User: The target is the addiction module antidote protein HigA, from Pseudomonadota.

Target sequence: MKNLEALHPGMVLKTMFLEPLKLSVYRVAKDIHVPQTRLSQIIAGERAITPDTALRLSKYFGLEEIFWLELQAVYDLAKQKALMKEELDAIQPFQPKNL

Starting minibinder sequence: DRERERDEEDDENREIAQKVIRMFVKQEGKLFKRSGLSPRDVYRFRRRHFRRLFRRFFGEEEVDELIEEFDRRFREVYEDDEDFDFDEDDFDFQ

Structure prediction before any mutation:
Amino acid sequence: MKNLEALHPGMVLKTMFLEPLKLSVYRVAKDIHVPQTRLSQIIAGERAITPDTALRLSKYFGLEEIFWLELQAVYDLAKQKALMKEELDAIQPFQPKNL
Amino acid sequence: DRERERDEEDDENREIAQKVIRMFVKQEGKLFKRSGLSPRDVYRFRRRHFRRLFRRFFGEEEVDELIEEFDRRFREVYEDDEDFDFDEDDFDFQ
């Protein structure tokens, strides 16, 4: 089953960093001190970027600490909102009346 | 419904793509200060790779729209940079 049509954070890592900079998964994993399989799974869209991995990747590529976690959150929220749109629409925002 | 599901997935991918554009444009300001690379060189590098990325998920018209959004947002951050100048020929390496 193909789930490769989603724009997930691993695809951004692959297409915007690894391929342009000619970096292998092996070299990045070695340089940031994580198992190679962790990065391979992230790139395949099979694994989320956790805070630990996010900090290592952000440091490695010279990005703000929040970069990868923000990207993961954007992706997670987009997918979740699509799944529960009607449930969210049924929630009324708090309106402070009669305080 | 297959067409309805595709439309919803395309909307999700577009939302993500637009956020990614904004995140990268924000980072490039810091990159210029530390790297010594010209804003033009960074812009051309990122533009090429965004086009490659977006072509995996969008048709050519939508890719062009997203790239125009990247161009617009990048220019807004660096509009007063005397070394930064858009060249239409630099944007198309096909």

Every structure and binding outcome here is a prediction, with no experimental measurement behind it.

Binder Arg46, in helix 2, hydrogen-bonds to the backbone of target Met16. Is p.Arg46Val predicted to hold the target more firmly than the starting design, our reference?

Expert: Yes, more firmly in the prediction, so this mutant becomes the reference. Valine gives up the hydrogen bond and only grazes target Met16, which leaves the gain unexplained.

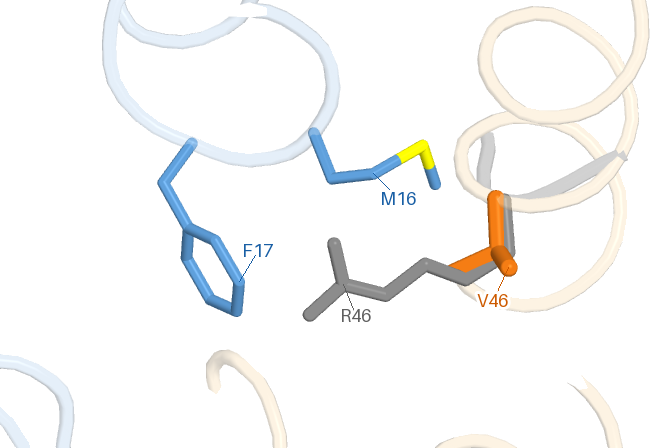
Binder p.Arg46Val beside target Met16 and Phe17, with the old side chain gray, the new one orange and target residues blue. Throughout, dashed lines are the polar contacts of just the one model drawn; the text counts only contacts that most of the models share.

User: Binder Leu53, in helix 2, rests against target Met11, Thr15 and Met16. After p.Leu53Phe, how well is the design expected to bind?

Expert: Far less well, by prediction. No reliable bound arrangement emerges. Phenylalanine is still hydrophobic, but its rigid ring is probably too bulky for the space among these target residues.

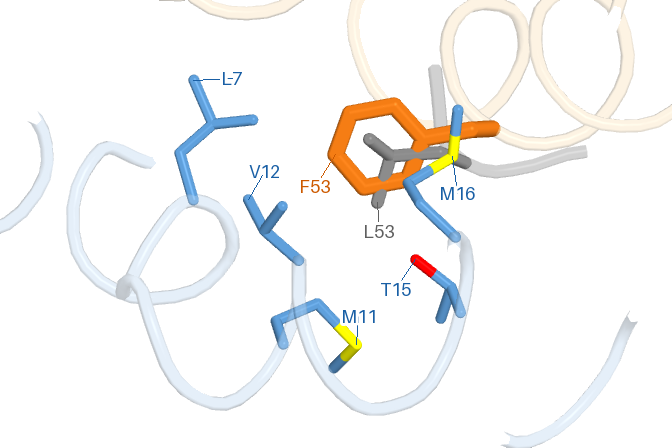
Binder p.Leu53Phe among target Leu7, Met11, Val12, Thr15 and Met16.

User: Take p.Ile16Thr, p.Gln27Glu, p.Leu31Phe and p.Arg56Lys together. In binder helix 1, Ile16 touches target Leu7, Tyr75 and Ala78, while Gln27 meets target Leu63, Glu64 and Phe67, hydrogen-bonding to Glu64. Binder loop residue Leu31 touches target Phe17, and binder Arg56 target Met11. Would this mutant be expected to bind less well than the reference?

Expert: Yes, much weaker binding is predicted, and the binder cannot be placed with confidence. Binder Glu27 may repel target Glu64, and threonine offers less hydrophobic surface, but no single mutation can be blamed.

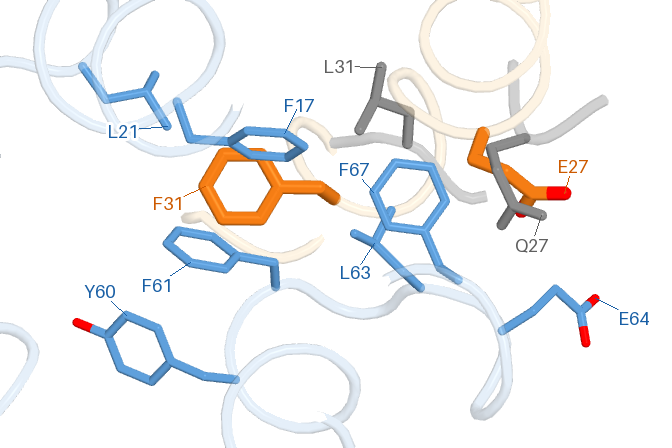
Binder p.Gln27Glu and p.Leu31Phe near target Phe17, Leu63, Glu64 and Phe67.

User: Binder Phe24, in helix 1, nestles among target Val12, Met16, Phe17 and Phe67. Binder Phe45 touches target Pro20, binder Leu53 meets target Met11, Thr15 and Met16, and binder Glu5 has no steady partner. True or false: with p.Glu5Met, p.Phe24Met, p.Phe45Met and p.Leu53Ile, predicted binding falls below the reference's.

Expert: True, it is predicted to bind far less well, with no dependable complex. The mutated contact residues all stay hydrophobic, which suggests that shape matters too, though their effects cannot be separated.

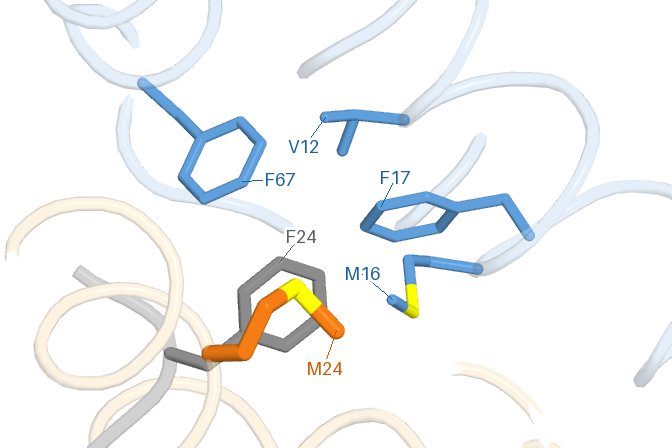
Binder p.Phe24Met among target Val12, Met16, Phe17 and Phe67.

User: Binder Arg52, in helix 2, forms a salt bridge with target Glu19. I'm curious whether p.Arg52Met gives a firmer predicted hold than the reference.

Expert: No, the modelled hold is much looser. Methionine finds no lasting contact with the target. It is long but uncharged, so the lost salt bridge is the likely cost.

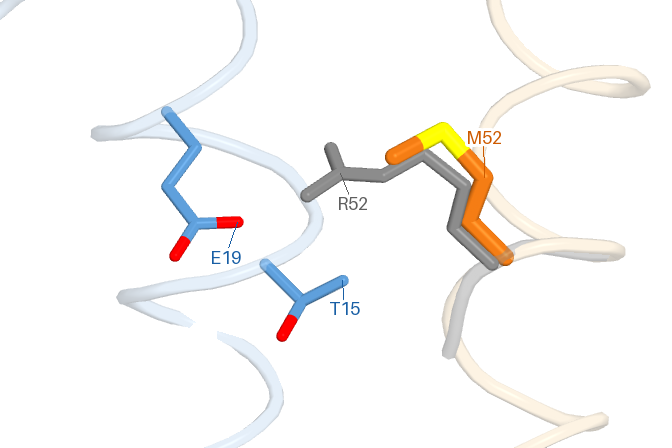
Binder p.Arg52Met near target Thr15 and Glu19.

User: Binder Phe50, also in helix 2, lies against target Met16. How well is the design expected to bind after p.Phe50Trp?

Expert: Much less well than before, according to the prediction, which settles on no trustworthy placement. Tryptophan's larger ring system may not fit between the target and the rest of the binder.

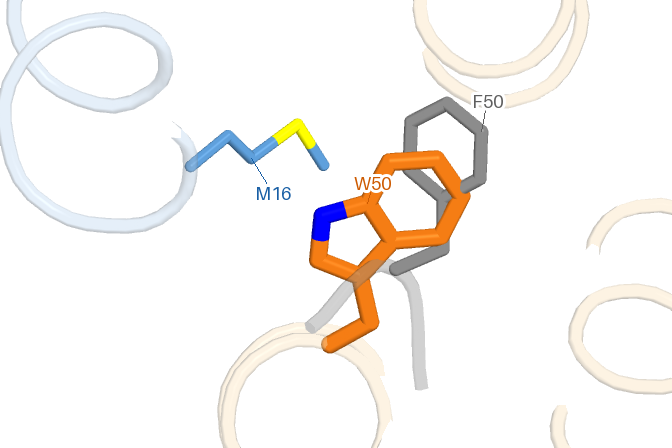
Binder p.Phe50Trp beside target Met16.

User: Binder Asn13, in helix 1, hydrogen-bonds to the backbone of target Glu5 and Leu7. Would the p.Asn13Ile mutant be expected to bind less well than the reference?

Expert: Yes, far weaker binding is predicted. Isoleucine instead touches target Lys2 and Leu4. Binder Leu53 and Phe57 both lose target Met11, and Phe57 also loses target Glu5. A bulky, wholly nonpolar side chain may displace the target's N-terminal loop and disturb the packing nearby.

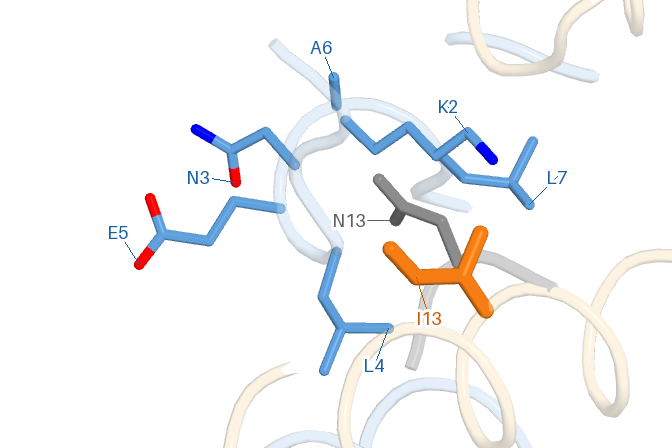
Binder p.Asn13Ile alongside target Lys2 through Leu7.

User: True or false: with p.Asn13Thr replacing that same backbone-bonding asparagine, predicted binding no longer matches the reference's.

Expert: False; it is predicted to bind about as well, and the reference stays. Threonine leans on target Leu7 without the hydrogen bonds. Those bonds therefore seem dispensable, provided the side chain is small and polar.

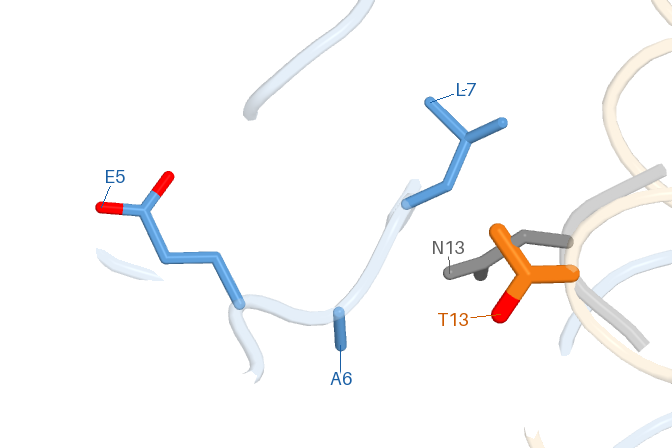
Binder p.Asn13Thr beside target Glu5, Ala6 and Leu7.

User: Returning to binder Arg52 and its salt bridge with target Glu19, does p.Arg52His leave the target more firmly bound in the prediction?

Expert: No, far less firmly, as modelled. Histidine only brushes target Thr15, and binder Gln27 loses its hydrogen bond to the backbone of target Glu64. Shorter and mostly neutral, histidine probably shares methionine's inability to replace the charge pair.

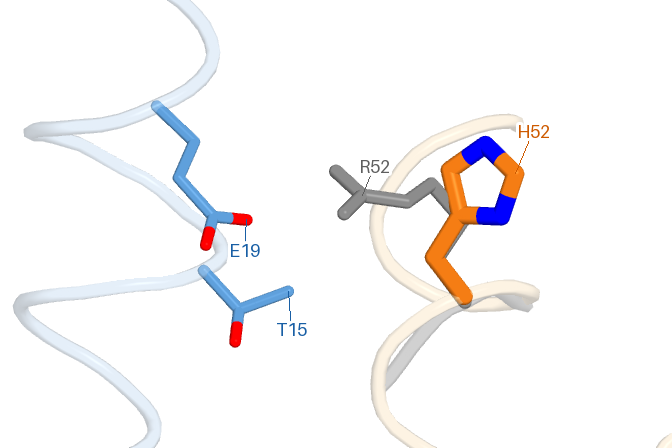
Binder p.Arg52His near target Thr15 and Glu19.

User: Binder Glu12 forms a salt bridge with target Lys79 and touches target Ala82. Binder Ile16 meets target Leu7, Tyr75 and Ala78, while binder Phe24 and Phe50 cover the patch around target Met16. After p.Glu12Ala, p.Ile16Asp, p.Phe24Leu and p.Phe50Tyr, how well is the design expected to bind?

Expert: Far less well, by prediction, with no credible bound arrangement. Burying aspartate's charge against a hydrophobic surface could be costly, as could losing the salt bridge or altering either ring. Their shares are unknown.

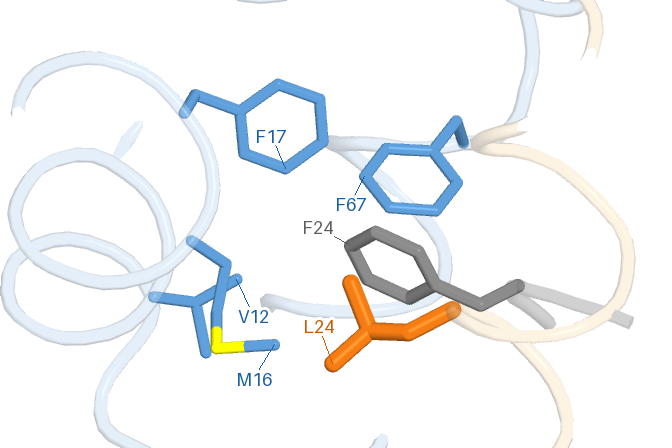
Binder p.Phe24Leu among target Val12, Met16, Phe17 and Phe67.

User: The mutation p.Phe50Asn removes the binder ring that lies on target Met16. Is this mutant expected to bind less well than the reference?

Expert: Yes, much weaker binding is predicted, and the binder's position becomes uncertain. Small, polar asparagine is a poor partner for methionine. Given tryptophan's result, this site seems to need both hydrophobicity and a particular size.

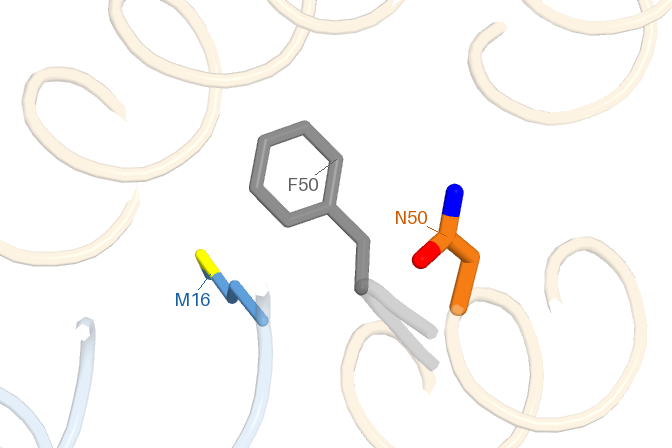
Binder p.Phe50Asn beside target Met16.

User: Binder Phe57, in helix 2, contacts target Glu5, Ala6, Leu7 and Met11. True or false: p.Phe57Leu lowers predicted binding relative to the reference.

Expert: True, computed binding drops sharply, and no convincing complex forms. In this setting, leucine probably cannot reproduce the ring's broad contact with the target's N-terminal loop and adjoining helix.

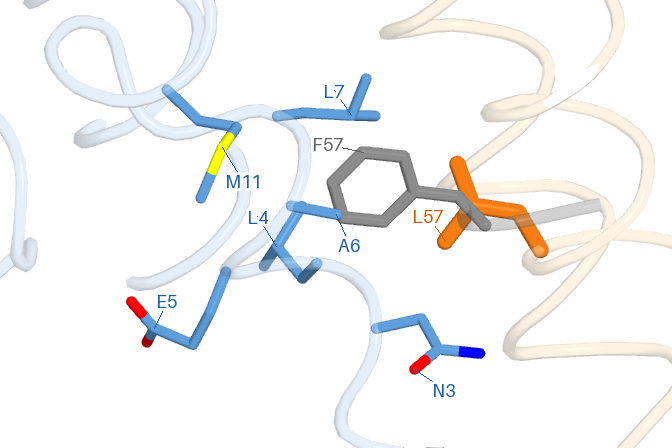
Binder p.Phe57Leu near target Glu5, Ala6, Leu7 and Met11.

User: Binder Glu8, in helix 1, has no consistent target contact. I wonder whether p.Glu8Gln tightens the predicted hold.

Expert: Yes, the predicted hold is firmer, and this mutant becomes the reference, retaining p.Arg46Val. Glutamine has no consistent partner either, so contacts do not explain the gain. Removing a charge from this very acidic stretch might steady the helix.

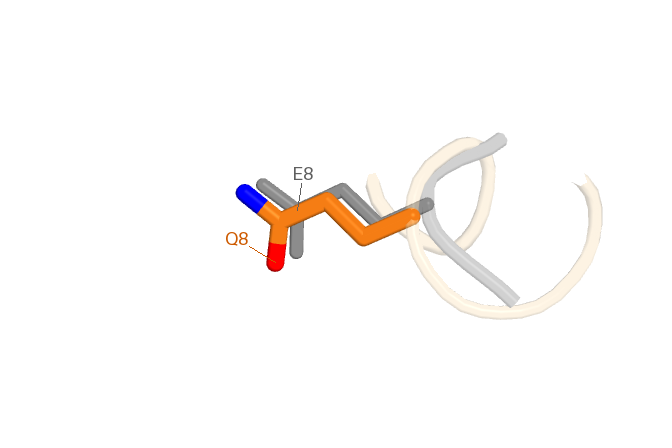
Binder p.Glu8Gln, with no target residue close enough to draw.

User: Consider p.Gln27Asn, p.Gly29Lys, p.His49Asn and p.Phe57Val. Binder Gln27 meets target Leu63, Glu64 and Phe67, and binder Gly29 has no steady partner. Binder His49 touches target Met16 and Pro20, and binder Phe57 spans target Glu5 to Leu7 plus Met11. How well is this mutant expected to bind?

Expert: About as well as before, by prediction, so it is not carried forward. Binder Asn27 keeps only target Phe67, binder Lys29 stays free, and binder Asn49 preserves histidine's contacts. Binder Val57 retains target Leu7 and Met11. Binder Arg52 gains target Thr15 and binder Leu53 gains target Val12, while binder Arg56 nears the like-charged target Lys14. Gains and losses may balance.

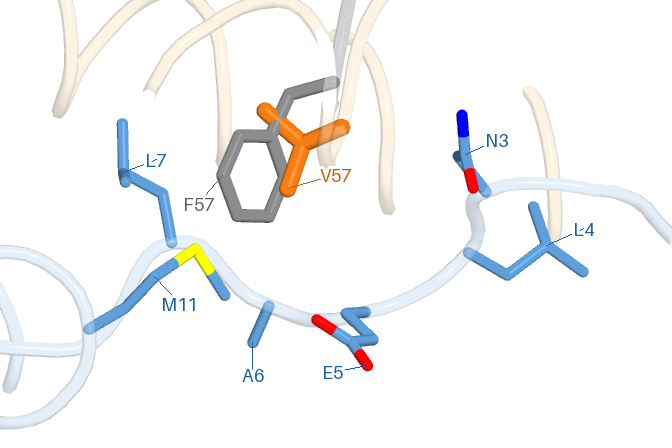
Binder p.Phe57Val near target Glu5, Ala6, Leu7 and Met11.

User: Would a mutant with p.Phe57Val alone, replacing the ring against target Glu5, Ala6, Leu7 and Met11, be expected to bind less well than the reference?

Expert: Yes, far weaker binding is predicted. Valine touches target Ala6 and Leu7, and its backbone hydrogen-bonds to that of target Lys2 and Asn3. Binder Glu9 and Glu12 lose their salt bridges to target Lys79, and binder Asn13 loses its bond to the target Glu5 backbone. The target's loop seems to rearrange, a cost the companion mutations apparently offset in the previous mutant.

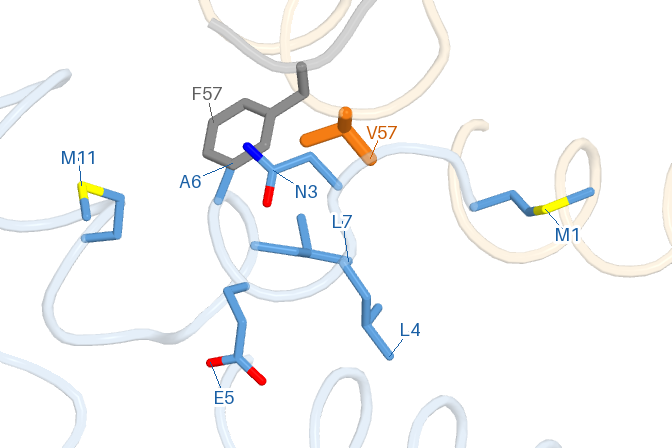
Binder p.Phe57Val near target Met1, Asn3 through Leu7, and Met11.

User: Binder Arg6, early in helix 1, makes no lasting target contact. True or false: with p.Arg6Tyr, predicted binding falls short of the reference's.

Expert: False; modelled binding is about equal, and the reference stands. Tyrosine reaches target Leu4 and binder Asn13 picks up target Ala6, while binder Arg56 approaches the positive target Lys14. Such peripheral packing seems to add little overall.

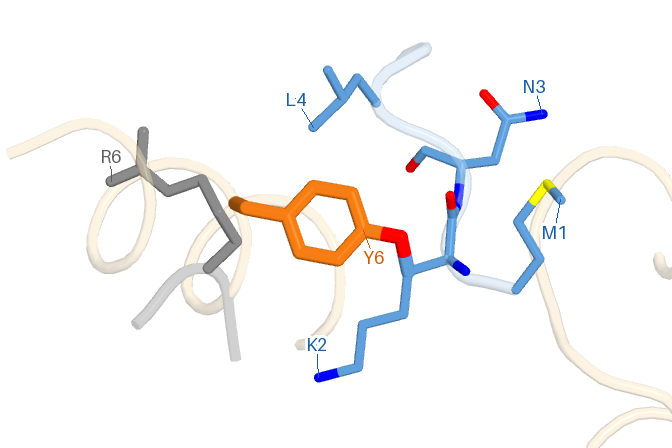
Binder p.Arg6Tyr beside target Met1 through Leu4.

User: Binder Arg56, in helix 2, rests on target Met11. Is the target predicted to be held more firmly with p.Arg56Lys?

Expert: No, about as firmly in the prediction, so arginine stays. Lysine also rests on target Met11, and its similar hydrocarbon stem presumably does the same job. Binder Asn13 gains target Ala6, while binder Glu9 loses its salt bridge to target Lys79.

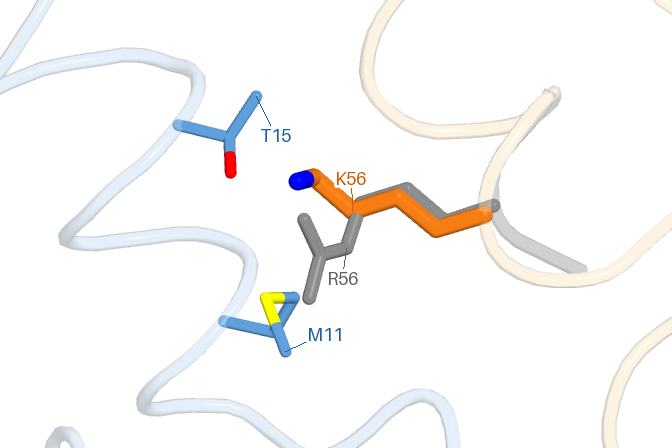
Binder p.Arg56Lys near target Met11 and Thr15.

User: In the reference, binder Glu9 pairs with target Lys79, and binder loop residue Arg34 has no steady partner. Binder Gln27 meets target Leu63, Glu64 and Phe67, and binder His49 touches target Met16 and Pro20. After p.Glu9Leu, p.Gln27Asn, p.Arg34His and p.His49Asn, how well is the design expected to bind?

Expert: Better than before, by prediction, and all four mutations enter the reference. Binder Leu9 lies against target Leu4, Glu5 and Ala6. Binder Asn27 keeps glutamine's packing and the hydrogen bond to the backbone of target Glu64, though not the one to its side chain. Binder Asn49 keeps histidine's partners, and binder His34 has none.

Elsewhere, binder Lys26 gains target Glu64, binder Phe45 gains target Leu21, and binder Arg52 hydrogen-bonds to the target Thr15 backbone. Hydrophobic cover for the target's N-terminal loop plausibly helps, but the credit belongs to the set.

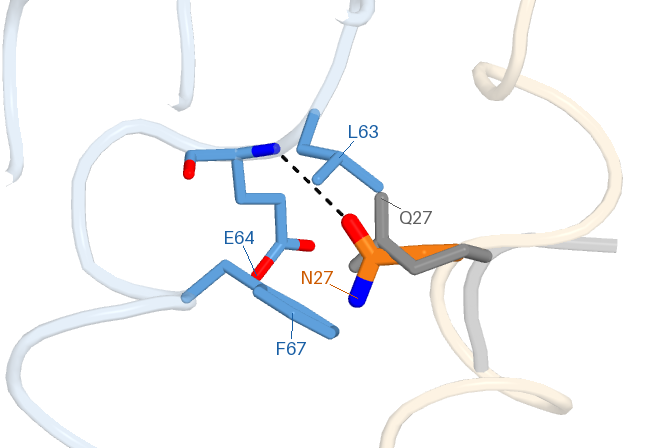
Binder p.Gln27Asn beside target Leu63, Glu64 and Phe67.

User: Binder Phe24 sits among target Val12, Met16, Phe17 and Phe67. Binder Phe32 touches target Phe17 and Leu21, and binder Phe45 target Pro20 and Leu21. Binder Arg56 now engages target Asn3, Glu5 and Met11. With p.Phe24Leu, p.Phe32Leu, p.Phe45Glu and p.Arg56Lys, would the design be expected to bind less well than the reference?

Expert: Yes, much weaker binding is predicted. Binder Leu24 keeps only target Met16 and Phe17, and binder Leu32 loses steady contact. Binder Glu45 retains only target Pro20, and binder Lys56 only target Met11. Helix 1 contacts also shift, with binder Glu12 replacing Glu15 as the partner of target Lys81. Thinner aromatic packing is a likely cause, though no mutation is isolated here.

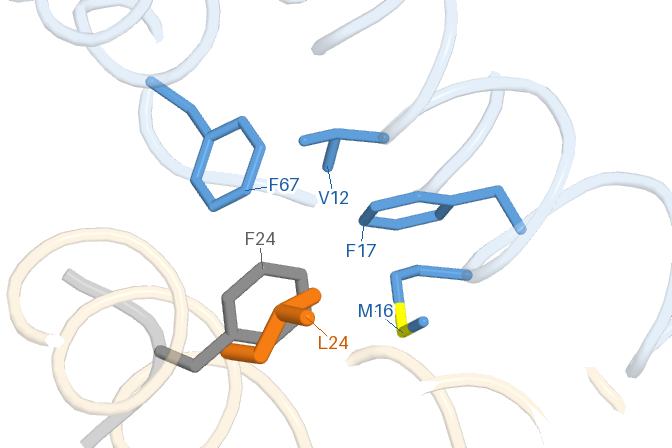
Binder p.Phe24Leu among target Val12, Met16, Phe17 and Phe67.

User: Which design is best overall, and what does this target want from a binder?

Expert: The best carries p.Glu8Gln, p.Glu9Leu, p.Gln27Asn, p.Arg34His, p.Arg46Val and p.His49Asn. It is predicted to bind far better than the starting design, with a confidently modelled interface.

Its sequence: DRERERDQLDDENREIAQKVIRMFVKNEGKLFKHSGLSPRDVYRFVRRNFRRLFRRFFGEEEVDELIEEFDRRFREVYEDDEDFDFDEDDFDFQ

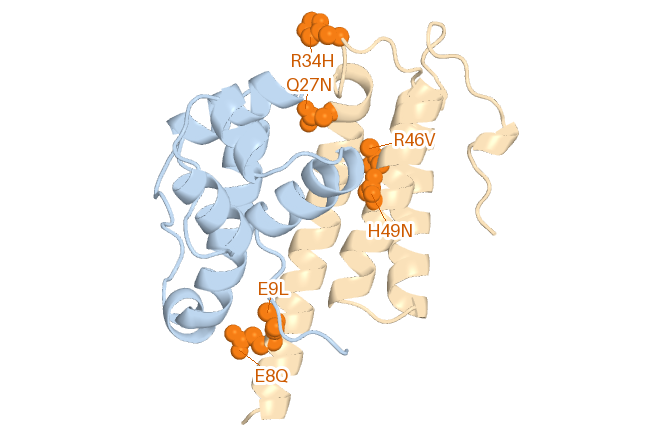
The whole complex, with the target pale blue, the binder pale orange and side chains that differ from the start as orange spheres.

The predictions favor a closely fitted hydrophobic face over target Leu7, Met11 and Met16, with phenylalanine at binder positions 50 and 57 and leucine at 53. Binder Ile16, Phe24, Phe32 and Phe45 extend that face toward target Phe17, Leu21, Phe67 and Tyr75, although their importance is inferred only from combined mutations.

Around it, they favor arginine at binder position 52, facing target Glu19, a small polar residue at binder position 13, and neutral glutamine over glutamate at 8. Binder Leu9, Asn27, His34 and Asn49 are favored as a group, while binder positions 6 and 56 tolerate tyrosine and lysine, respectively.

They argue against larger side chains at binder positions 50 and 53, a small polar one at 50, a bulky nonpolar one at 13, losing the charge at 52, shrinking Phe57 on its own, or removing several interface rings at once.